Design review of a nanobody against a Loktanella DUF3572 protein

The target is a DUF3572 domain-containing protein from an unclassified Loktanella, and the sequence used may be a single domain of it. The binder is a nanobody of 115 residues. All structures and all changes in binding described here are computed, and none is measured.

Target sequence: MTPEYAEIIALQALAHVVADQDLSAAFMGPNGLSAGDMRAGATDPAFLAALLEFLCQRDDWVMAFCDAHGHAYEVPMQARYSLPGNEEVSWT

Starting nanobody: EVQLVESGGGLVQAGESLRLSCAASGSTGVVLVMGWYRQPPGKQREGVAAIALLNKTEYAESVKGRFAISKANAKNTVYLQMNSLRPEDTAVYYCKVRISRRDYWGQGTQVTVSS

Co-folded model of the target and the binder:
């Protein structure tokens, strides 16, 4: 998919996670993220990639998101790897 | 302004442990990766350990099983637990954090391991 479309998917996923108290707690707590961080991350492709990867950790989370937005279940992971500057940070 | 405060270095004997800490403050973006580099005497700086979002960790092969990286999520603070220290671990240890697309470096803390 295009990077532009991947960003749309990622922003839908961010809104989905923010709107669900259990998902937001599961993402934000272990990562030490504030509500301000979630807002700042909306414009950061590396953050959006991590959000999509989080969503893909459980099939039920992926299915709920995709069913709510009319996406095929492979779309979130495809978007994760289609984001601009999507390379994992190499610690070298 | 992003500021990094490092602590925990010192002089120890081989086989002992040290715990380094680094706290990042003044951030306006999301802290994506936190970790440690080191520069041994007369050698190039090398990566030691890093922790990213979703608790993804990386370790240099020379420290696997001896060093453990962790973070205190509420404080943007990273720790490096260094166990079973060896003389070759002697180096200046630098904290590094990635915020957005920028890297920030600490001032460095000396770790000296005597035999």
């Amino acid at each position: 998919m295009t990077p532009e479309y991947a960003e749309i998917i990622a922003l839908q996923a961010l809104a989905h996670v923010v709107a669900d108290q259990d998902l937001s707690a599961a993402f934000m707590g272990p990562n030490g993220l504030s509500a301000g961080d979630m807002r700042a991350g909306a414009t950061d492709p590396a953050f959006l990639a991590a959000l999509l990867e989080f969503l893909c950790q459980r099939d039920d989370w992926v299915m709920a998101f995709c069913d709510a937005h009319g996406h095929a279940y492979e779309v979130p992971m495809q978007a994760r790897y289609s984001l601009p500057g999507n390379e994992e940070v190499s610690w070298t | 302004e992003v500021q990094l405060v490092e602590s925990g270095g010192g002089l120890v004997q081989a086989g002992e442990s040290l715990r380094l800490s680094c706290a990042a403050s003044g951030s306006t973006g999301v802290v994506l990766v936190m970790g440690w580099y080191r520069q041994p005497p007369g050698k190039q700086r090398e990566g030691v350990a890093a922790i990213a979002l979703l608790n993804k960790t990386e370790y240099a092969e020379s420290v696997k099983g001896r060093f453990a990286i962790s973070k205190a999520n509420a404080k943007n603070t990273v720790y490096l637990q260094m166990n079973s220290l060896r003389p070759e671990d002697t180096a200046v240890y630098y904290c590094k954090v990635r915020i957005s697309r920028r890297d920030y470096w600490g001032q460095g803390t000396q770790v000296t391991v005597s035999s």

Residues are numbered sequentially along each chain, with no antibody numbering scheme. The starting design sits across a helical face of the target and the loop at its C-terminus. In the binder's CDR1, V30 lies against target D37, A40 and F47, and L32 against target A46 and F47. In CDR2, binder L53 meets target N31 and A50, while binder L54 rests on target F27, E53 and F54 and makes a backbone hydrogen bond to N31. Binder K56 forms a salt bridge with target E53, close to the like charge of target R80.

In the terminal loop, target W91 is surrounded by binder V33, Y37, A50 and K96 and is hydrogen-bonded to the backbone of binder A49. The framework also reaches the helical face, where binder N73 bonds to the backbone of target P30. This design is the first running best.

Trial 1. The predicted interaction made by the K56I variant loses a great deal of strength against the running best. The lysine in CDR2 pairs with target E53, though it also sits near the positive charge of target R80. With isoleucine there, the model cannot place the binder with confidence, so there are no new contacts to compare. A short hydrocarbon side chain cannot form a salt bridge, and the likely reading is that pairing with E53 is worth more than any relief from repulsion by R80. K56 stays.

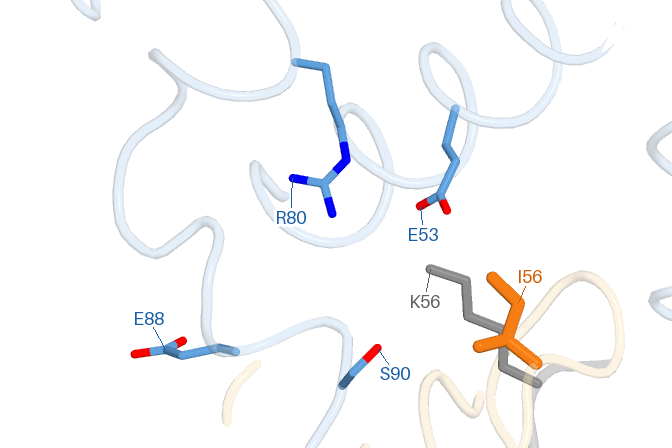
The binder change K56I, with the old side chain in gray, the new one in orange and target E53, R80, E88 and S90 in blue. Each close-up shows one of several predicted models, with close polar atoms joined by dashes; the text goes by what most predictions agree on, which may be fewer bonds.

Trial 2. For V30P, predicted affinity for the target is higher than that of the running best. Valine at this CDR1 position lies against target D37, A40 and F47, and proline keeps all of these while adding target G41. Glycine has no side chain, so a compact ring can come close to the helix backbone there. Proline also restricts its own backbone, which may help hold CDR1 in a shape that fits. V30P is carried forward.

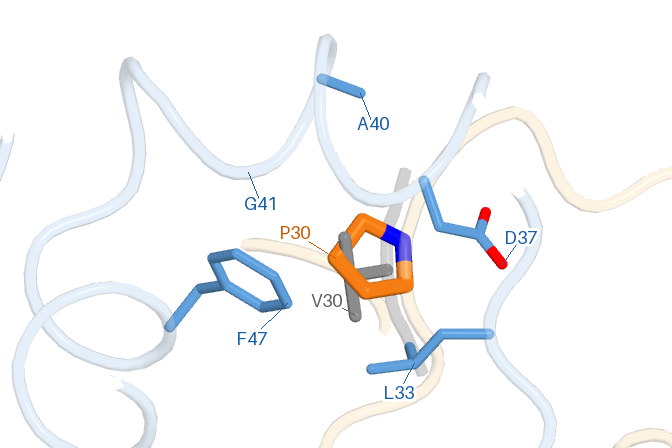
The binder change V30P, shown with target L33, D37, A40, G41 and F47.

Trial 3. The L32F variant's predicted affinity sinks far below that of the running best. In the current model, this CDR1 leucine rests on target F47, whereas the phenylalanine touches target A46 and loses F47. Elsewhere, binder V33 and the backbone of binder A49 regain contact with target W91, without making up the loss. The aromatic ring is probably too bulky to settle against F47 as an aliphatic side chain does. The change is dropped.

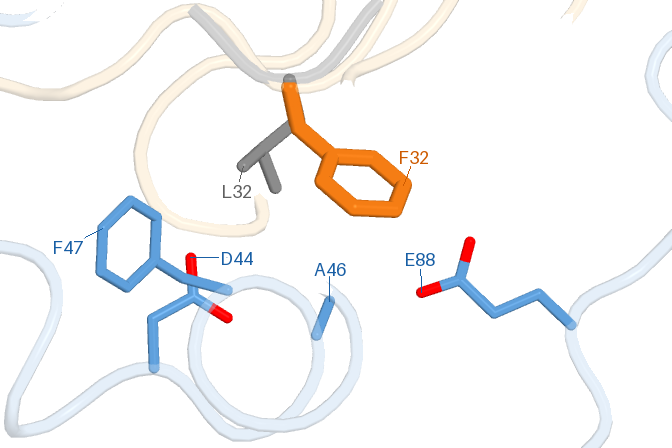
The binder change L32F, shown with target D44, A46, F47 and E88.

Trial 4. Grafting L32I onto the running best improves its predicted grip on the target. Where leucine touches only target F47, isoleucine touches both A46 and F47, and binder L53 in CDR2 now reaches F47 as well. The two side chains are about the same size, but isoleucine branches next to the backbone. That shape may seat better on the helix and let CDR1 and CDR2 close around the same target ring. The running best becomes V30P+L32I.

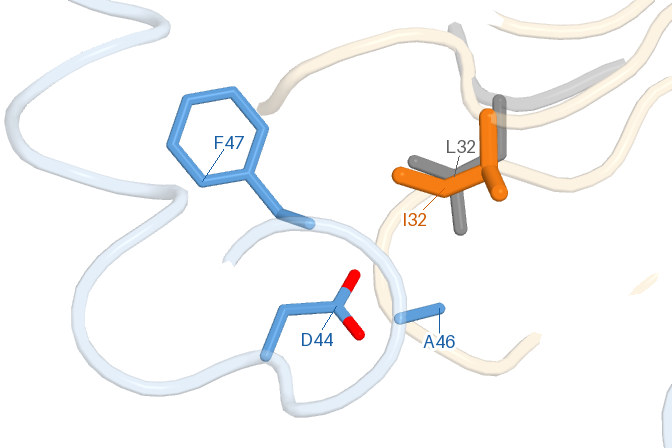
The binder change L32I, shown with target D44, A46 and F47.

Trial 5. In the P30V variant, predicted recognition of the target is poorer than in the running best. The change restores the original valine, which still meets target D37, A40 and F47 but gives up target G41. This mirrors trial 2 and shows that the preference for proline holds with isoleucine at binder position 32. It does not separate the value of the G41 contact from that of a stiffer loop. The binder keeps P30.

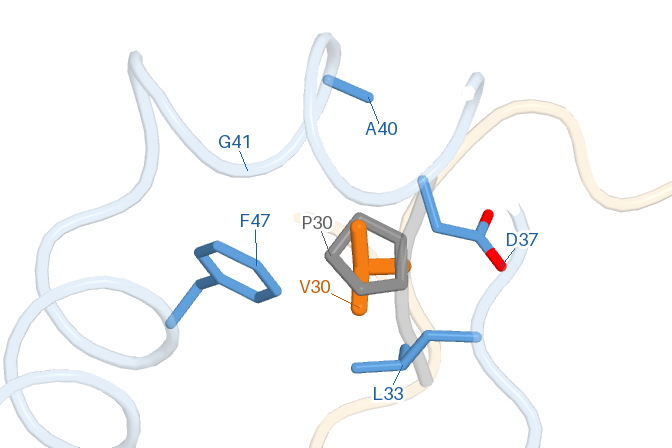
The binder change P30V, shown with target L33, D37, A40, G41 and F47.

Trial 6. The modelled interaction made by the R101K variant keeps about the strength of the running best. The arginine in CDR3 donates a hydrogen bond to the backbone of target T43. Lysine makes the same bond and also leans on target D44, with no clear benefit. Either long, positively charged side chain seems able to serve this backbone contact. The running best retains R101.

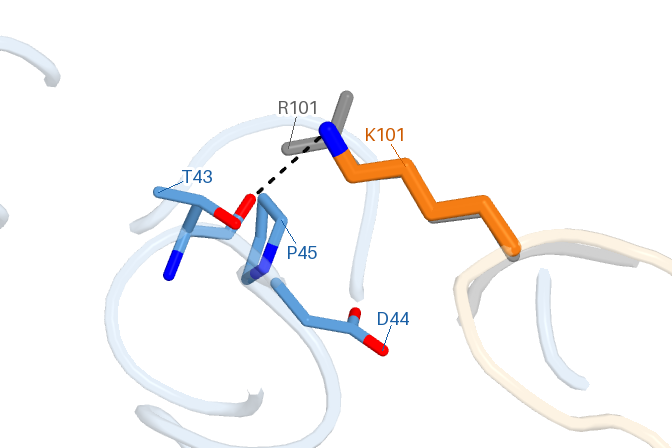
The binder change R101K, shown with target T43, D44 and P45.

Trial 7. For S100N, computed target affinity is similar to that of the running best. The serine in CDR3 only grazes target D44, and asparagine does no more. This position lies at the rim of the interface, where one small polar side chain can presumably replace another while staying mostly in water. The change is not kept.

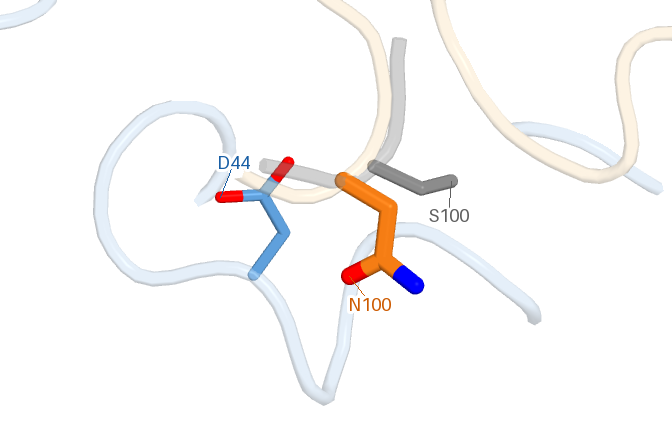
The binder change S100N, shown with target D44.

Trial 8. The L53F variant's affinity is predicted to fall far below that of the running best. This CDR2 leucine sits among target N31, F47 and A50, sharing F47 with the residues of CDR1. The phenylalanine variant yields no reliable docked arrangement, so its contacts cannot be read. A plausible explanation is that the space between these target residues fits leucine and cannot take a larger, rigid ring. Binder L53 stays.

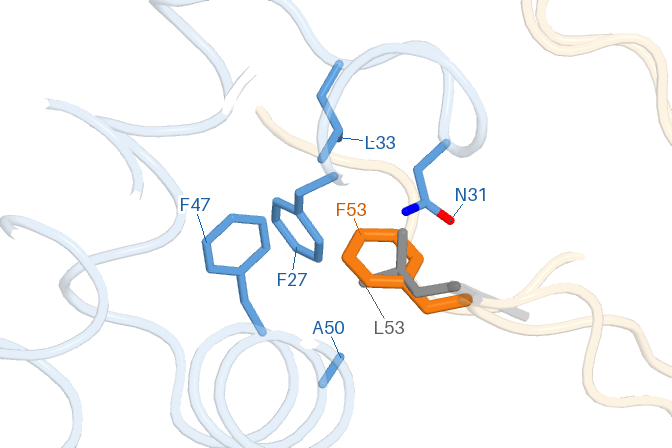
The binder change L53F, shown with target F27, N31, L33, F47 and A50.

Trial 9. Grafting L54I onto the running best greatly loosens its predicted grip on the target. Like the leucine it replaces in CDR2, isoleucine lies against target F27, E53 and F54 and keeps the backbone hydrogen bond to target N31. Binder K56 even gains some packing against target E53. The contacts therefore do not explain the loss. Branching next to the backbone may strain the CDR2 turn or fill the site less well, but that is conjecture. The swap that helps at binder position 32 is costly here, and it is dropped.

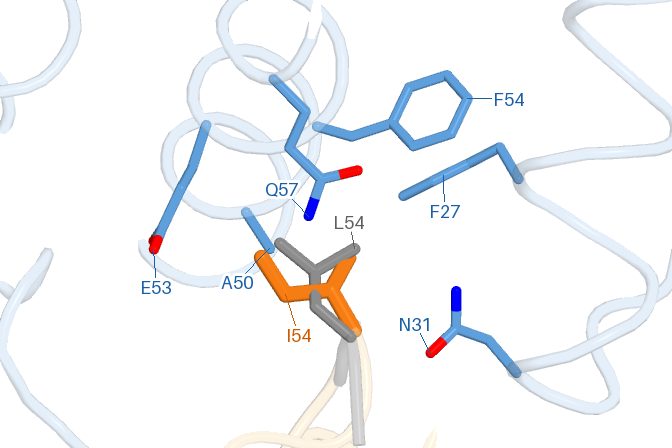
The binder change L54I, shown with target F27, N31, A50, E53, F54 and Q57.

Trial 10. In the L54F variant, modelled recognition of the target is much poorer than in the running best. Phenylalanine keeps target F27 and F54 and the backbone bond to N31, but it leaves target E53 and lies against target P30 and N31 instead. Its neighbour, binder L53, loses target F47 and A50. Binder N73 gains contact with N31, and binder K56 is no longer near target R80. The ring appears to shift CDR2 out of its seat. Taken with trial 9, this suggests that the site needs the particular shape of leucine, and that being hydrophobic is not enough. Binder L54 stays.

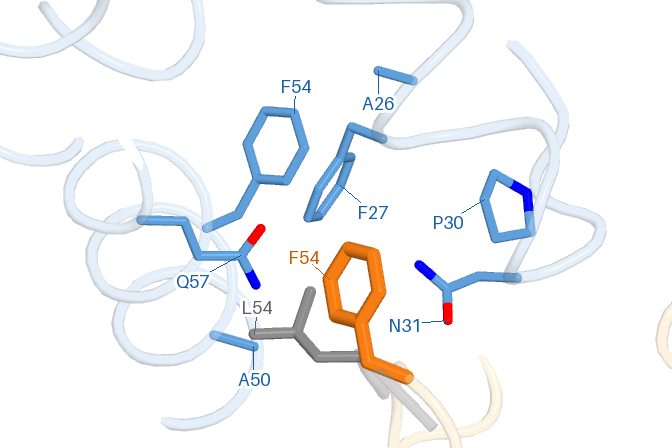
The binder change L54F, shown with target A26, F27, P30, N31, A50, F54 and Q57.

Trial 11. The predicted interaction made by the V33A variant holds roughly the strength of the running best. The valine in CDR1 touches target W91, and alanine touches both W91 and target V89 despite being smaller. Valine's extra methyl groups thus seem to add little against the terminal loop. The running best is unchanged.

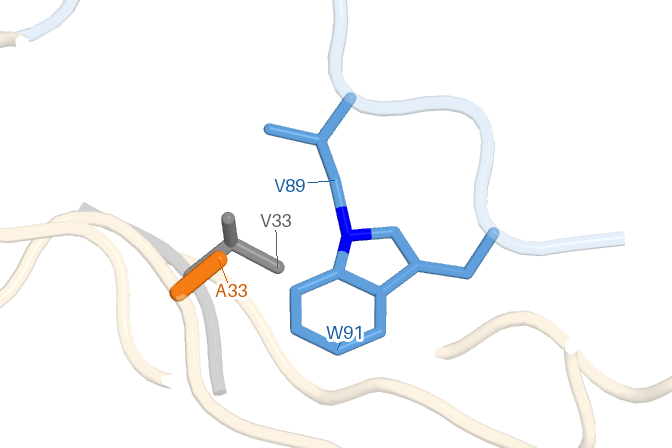
The binder change V33A, shown with target V89 and W91.

Trial 12. For I32V, predicted affinity for the target is close to that of the running best. Valine stays on target F47 and gives up the contact that isoleucine makes with target A46, which suggests that A46 is dispensable. Across the variants at this position, isoleucine and valine do best, leucine less well and phenylalanine worst. The pattern points to a modest side chain, branched next to the backbone and resting on F47. The binder keeps I32.

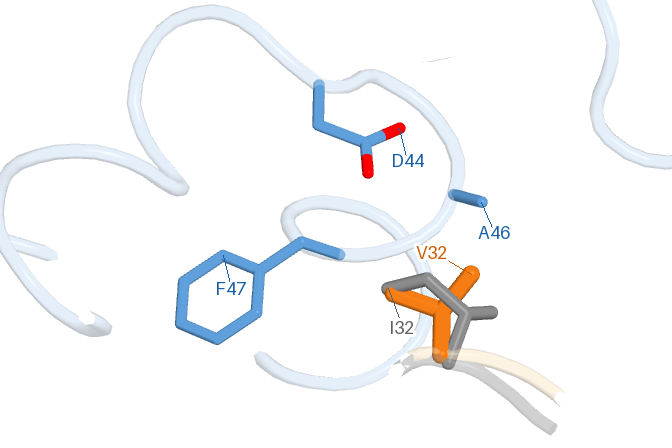
The binder change I32V, shown with target D44, A46 and F47.

Trial 13. The V33K variant's computed affinity rises above that of the running best. Lysine preserves valine's contact with target W91 and adds a hydrogen bond to the backbone of target V89. Further along the same loop, binder K56 gains a salt bridge with target E88, and binder E58 now packs against and hydrogen-bonds to target S90. Lysine suits such a site because its hydrocarbon stem can lie on a tryptophan while its amino group reaches a backbone carbonyl. Since alanine and valine perform alike, the gain probably comes from that polar reach and the closer hold on the loop that accompanies it. The running best becomes V30P+L32I+V33K.

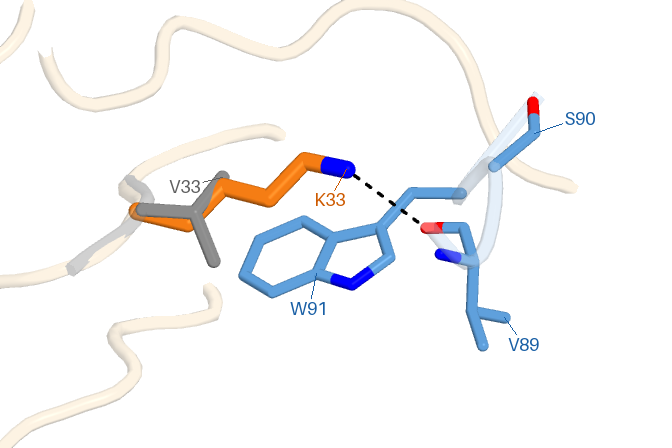
The binder change V33K, shown with target V89, S90 and W91.

Trial 14. Grafting Y59M onto the running best leaves its predicted grip on the target essentially unchanged. The tyrosine in CDR2 only brushes T92, the last residue of the target, and methionine does the same. The aromatic ring and its hydroxyl appear to contribute little to the interface. Y59 is retained.

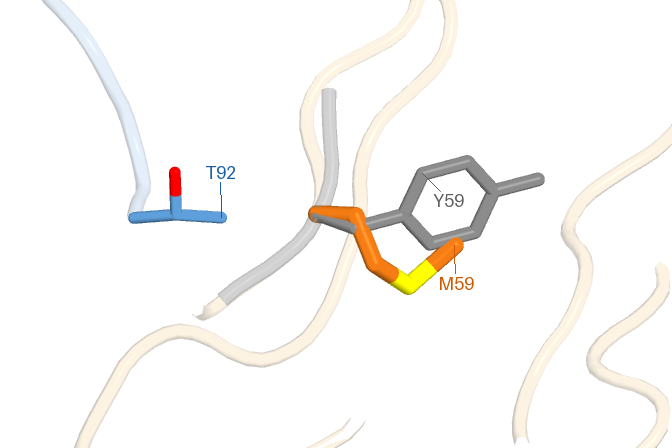
The binder change Y59M, shown with target T92.

Trial 15. In the Y59T variant, predicted recognition of the target is on a par with the running best. Threonine, much smaller than tyrosine, has the same marginal contact with target T92. With aromatic, flexible and small polar side chains all performing alike, this position probably has little say in binding. The change is not kept.

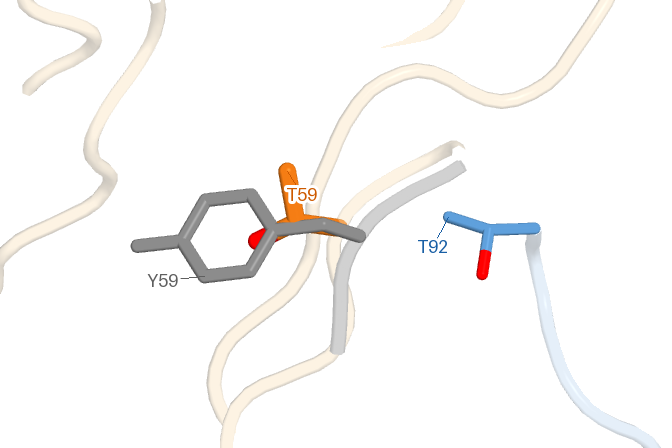
The binder change Y59T, shown with target T92.

Trial 16. The modelled interaction made by the S100R variant stays at about the strength of the running best. Serine skims target D44, and the longer arginine extends to target A40 and T43 as well, but touches all of them only lightly. No salt bridge with D44 appears, so simply placing a positive charge near this acid seems to earn nothing. The binder keeps S100.

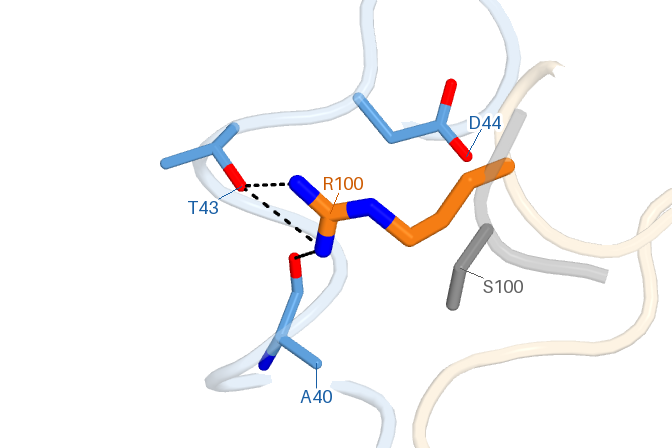
The binder change S100R, shown with target A40, T43 and D44.

The best design overall is V30P+L32I+V33K, with all its changes in CDR1. It is predicted to bind far better than the starting design, and its interface is modelled with confidence.

Final nanobody: EVQLVESGGGLVQAGESLRLSCAASGSTGPVIKMGWYRQPPGKQREGVAAIALLNKTEYAESVKGRFAISKANAKNTVYLQMNSLRPEDTAVYYCKVRISRRDYWGQGTQVTVSS

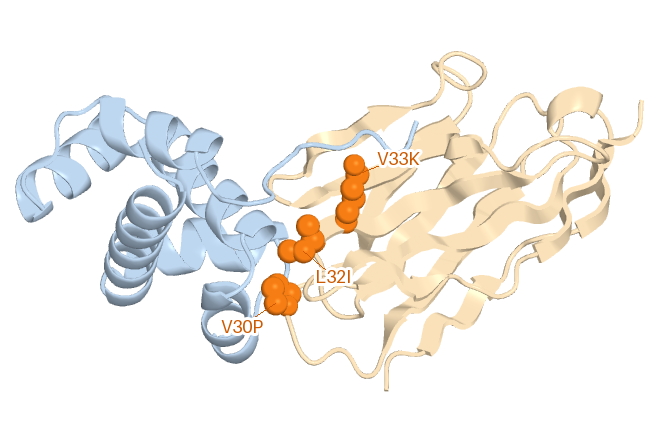
The whole final complex, with the target in pale blue, the binder in pale orange and the side chains that differ from the start as orange spheres.

On the helical face, the predictions favor compact, closely fitted aliphatic side chains. Target F47 is shared by binder positions 30, 32 and 53. Position 30 does best with proline, which also reaches target G41, and position 32 with isoleucine or valine. Leucine is favored at binder position 53, against target N31, F47 and A50, and at binder position 54, against target F27, A50, E53 and F54.

At the terminal loop, the predictions favor cover for target W91 together with polar partners for the residues around it. Binder K33 lies on W91 and bonds to the V89 backbone, binder K56 pairs with target E88 as well as helical E53, and binder E58 hydrogen-bonds along target S90 to T92. Binder Y37, A50, K96 and R98 complete the surroundings of W91, although neither they nor E58 are tested by substitution.

The changes to avoid, on these predictions, are phenylalanine at binder positions 32, 53 and 54, isoleucine at 54, and replacing K56 with a hydrophobic residue such as isoleucine. Binder positions 59 and 100 tolerate the substitutions tried without gaining from them, and position 101 accepts arginine or lysine for its bond to the backbone of target T43.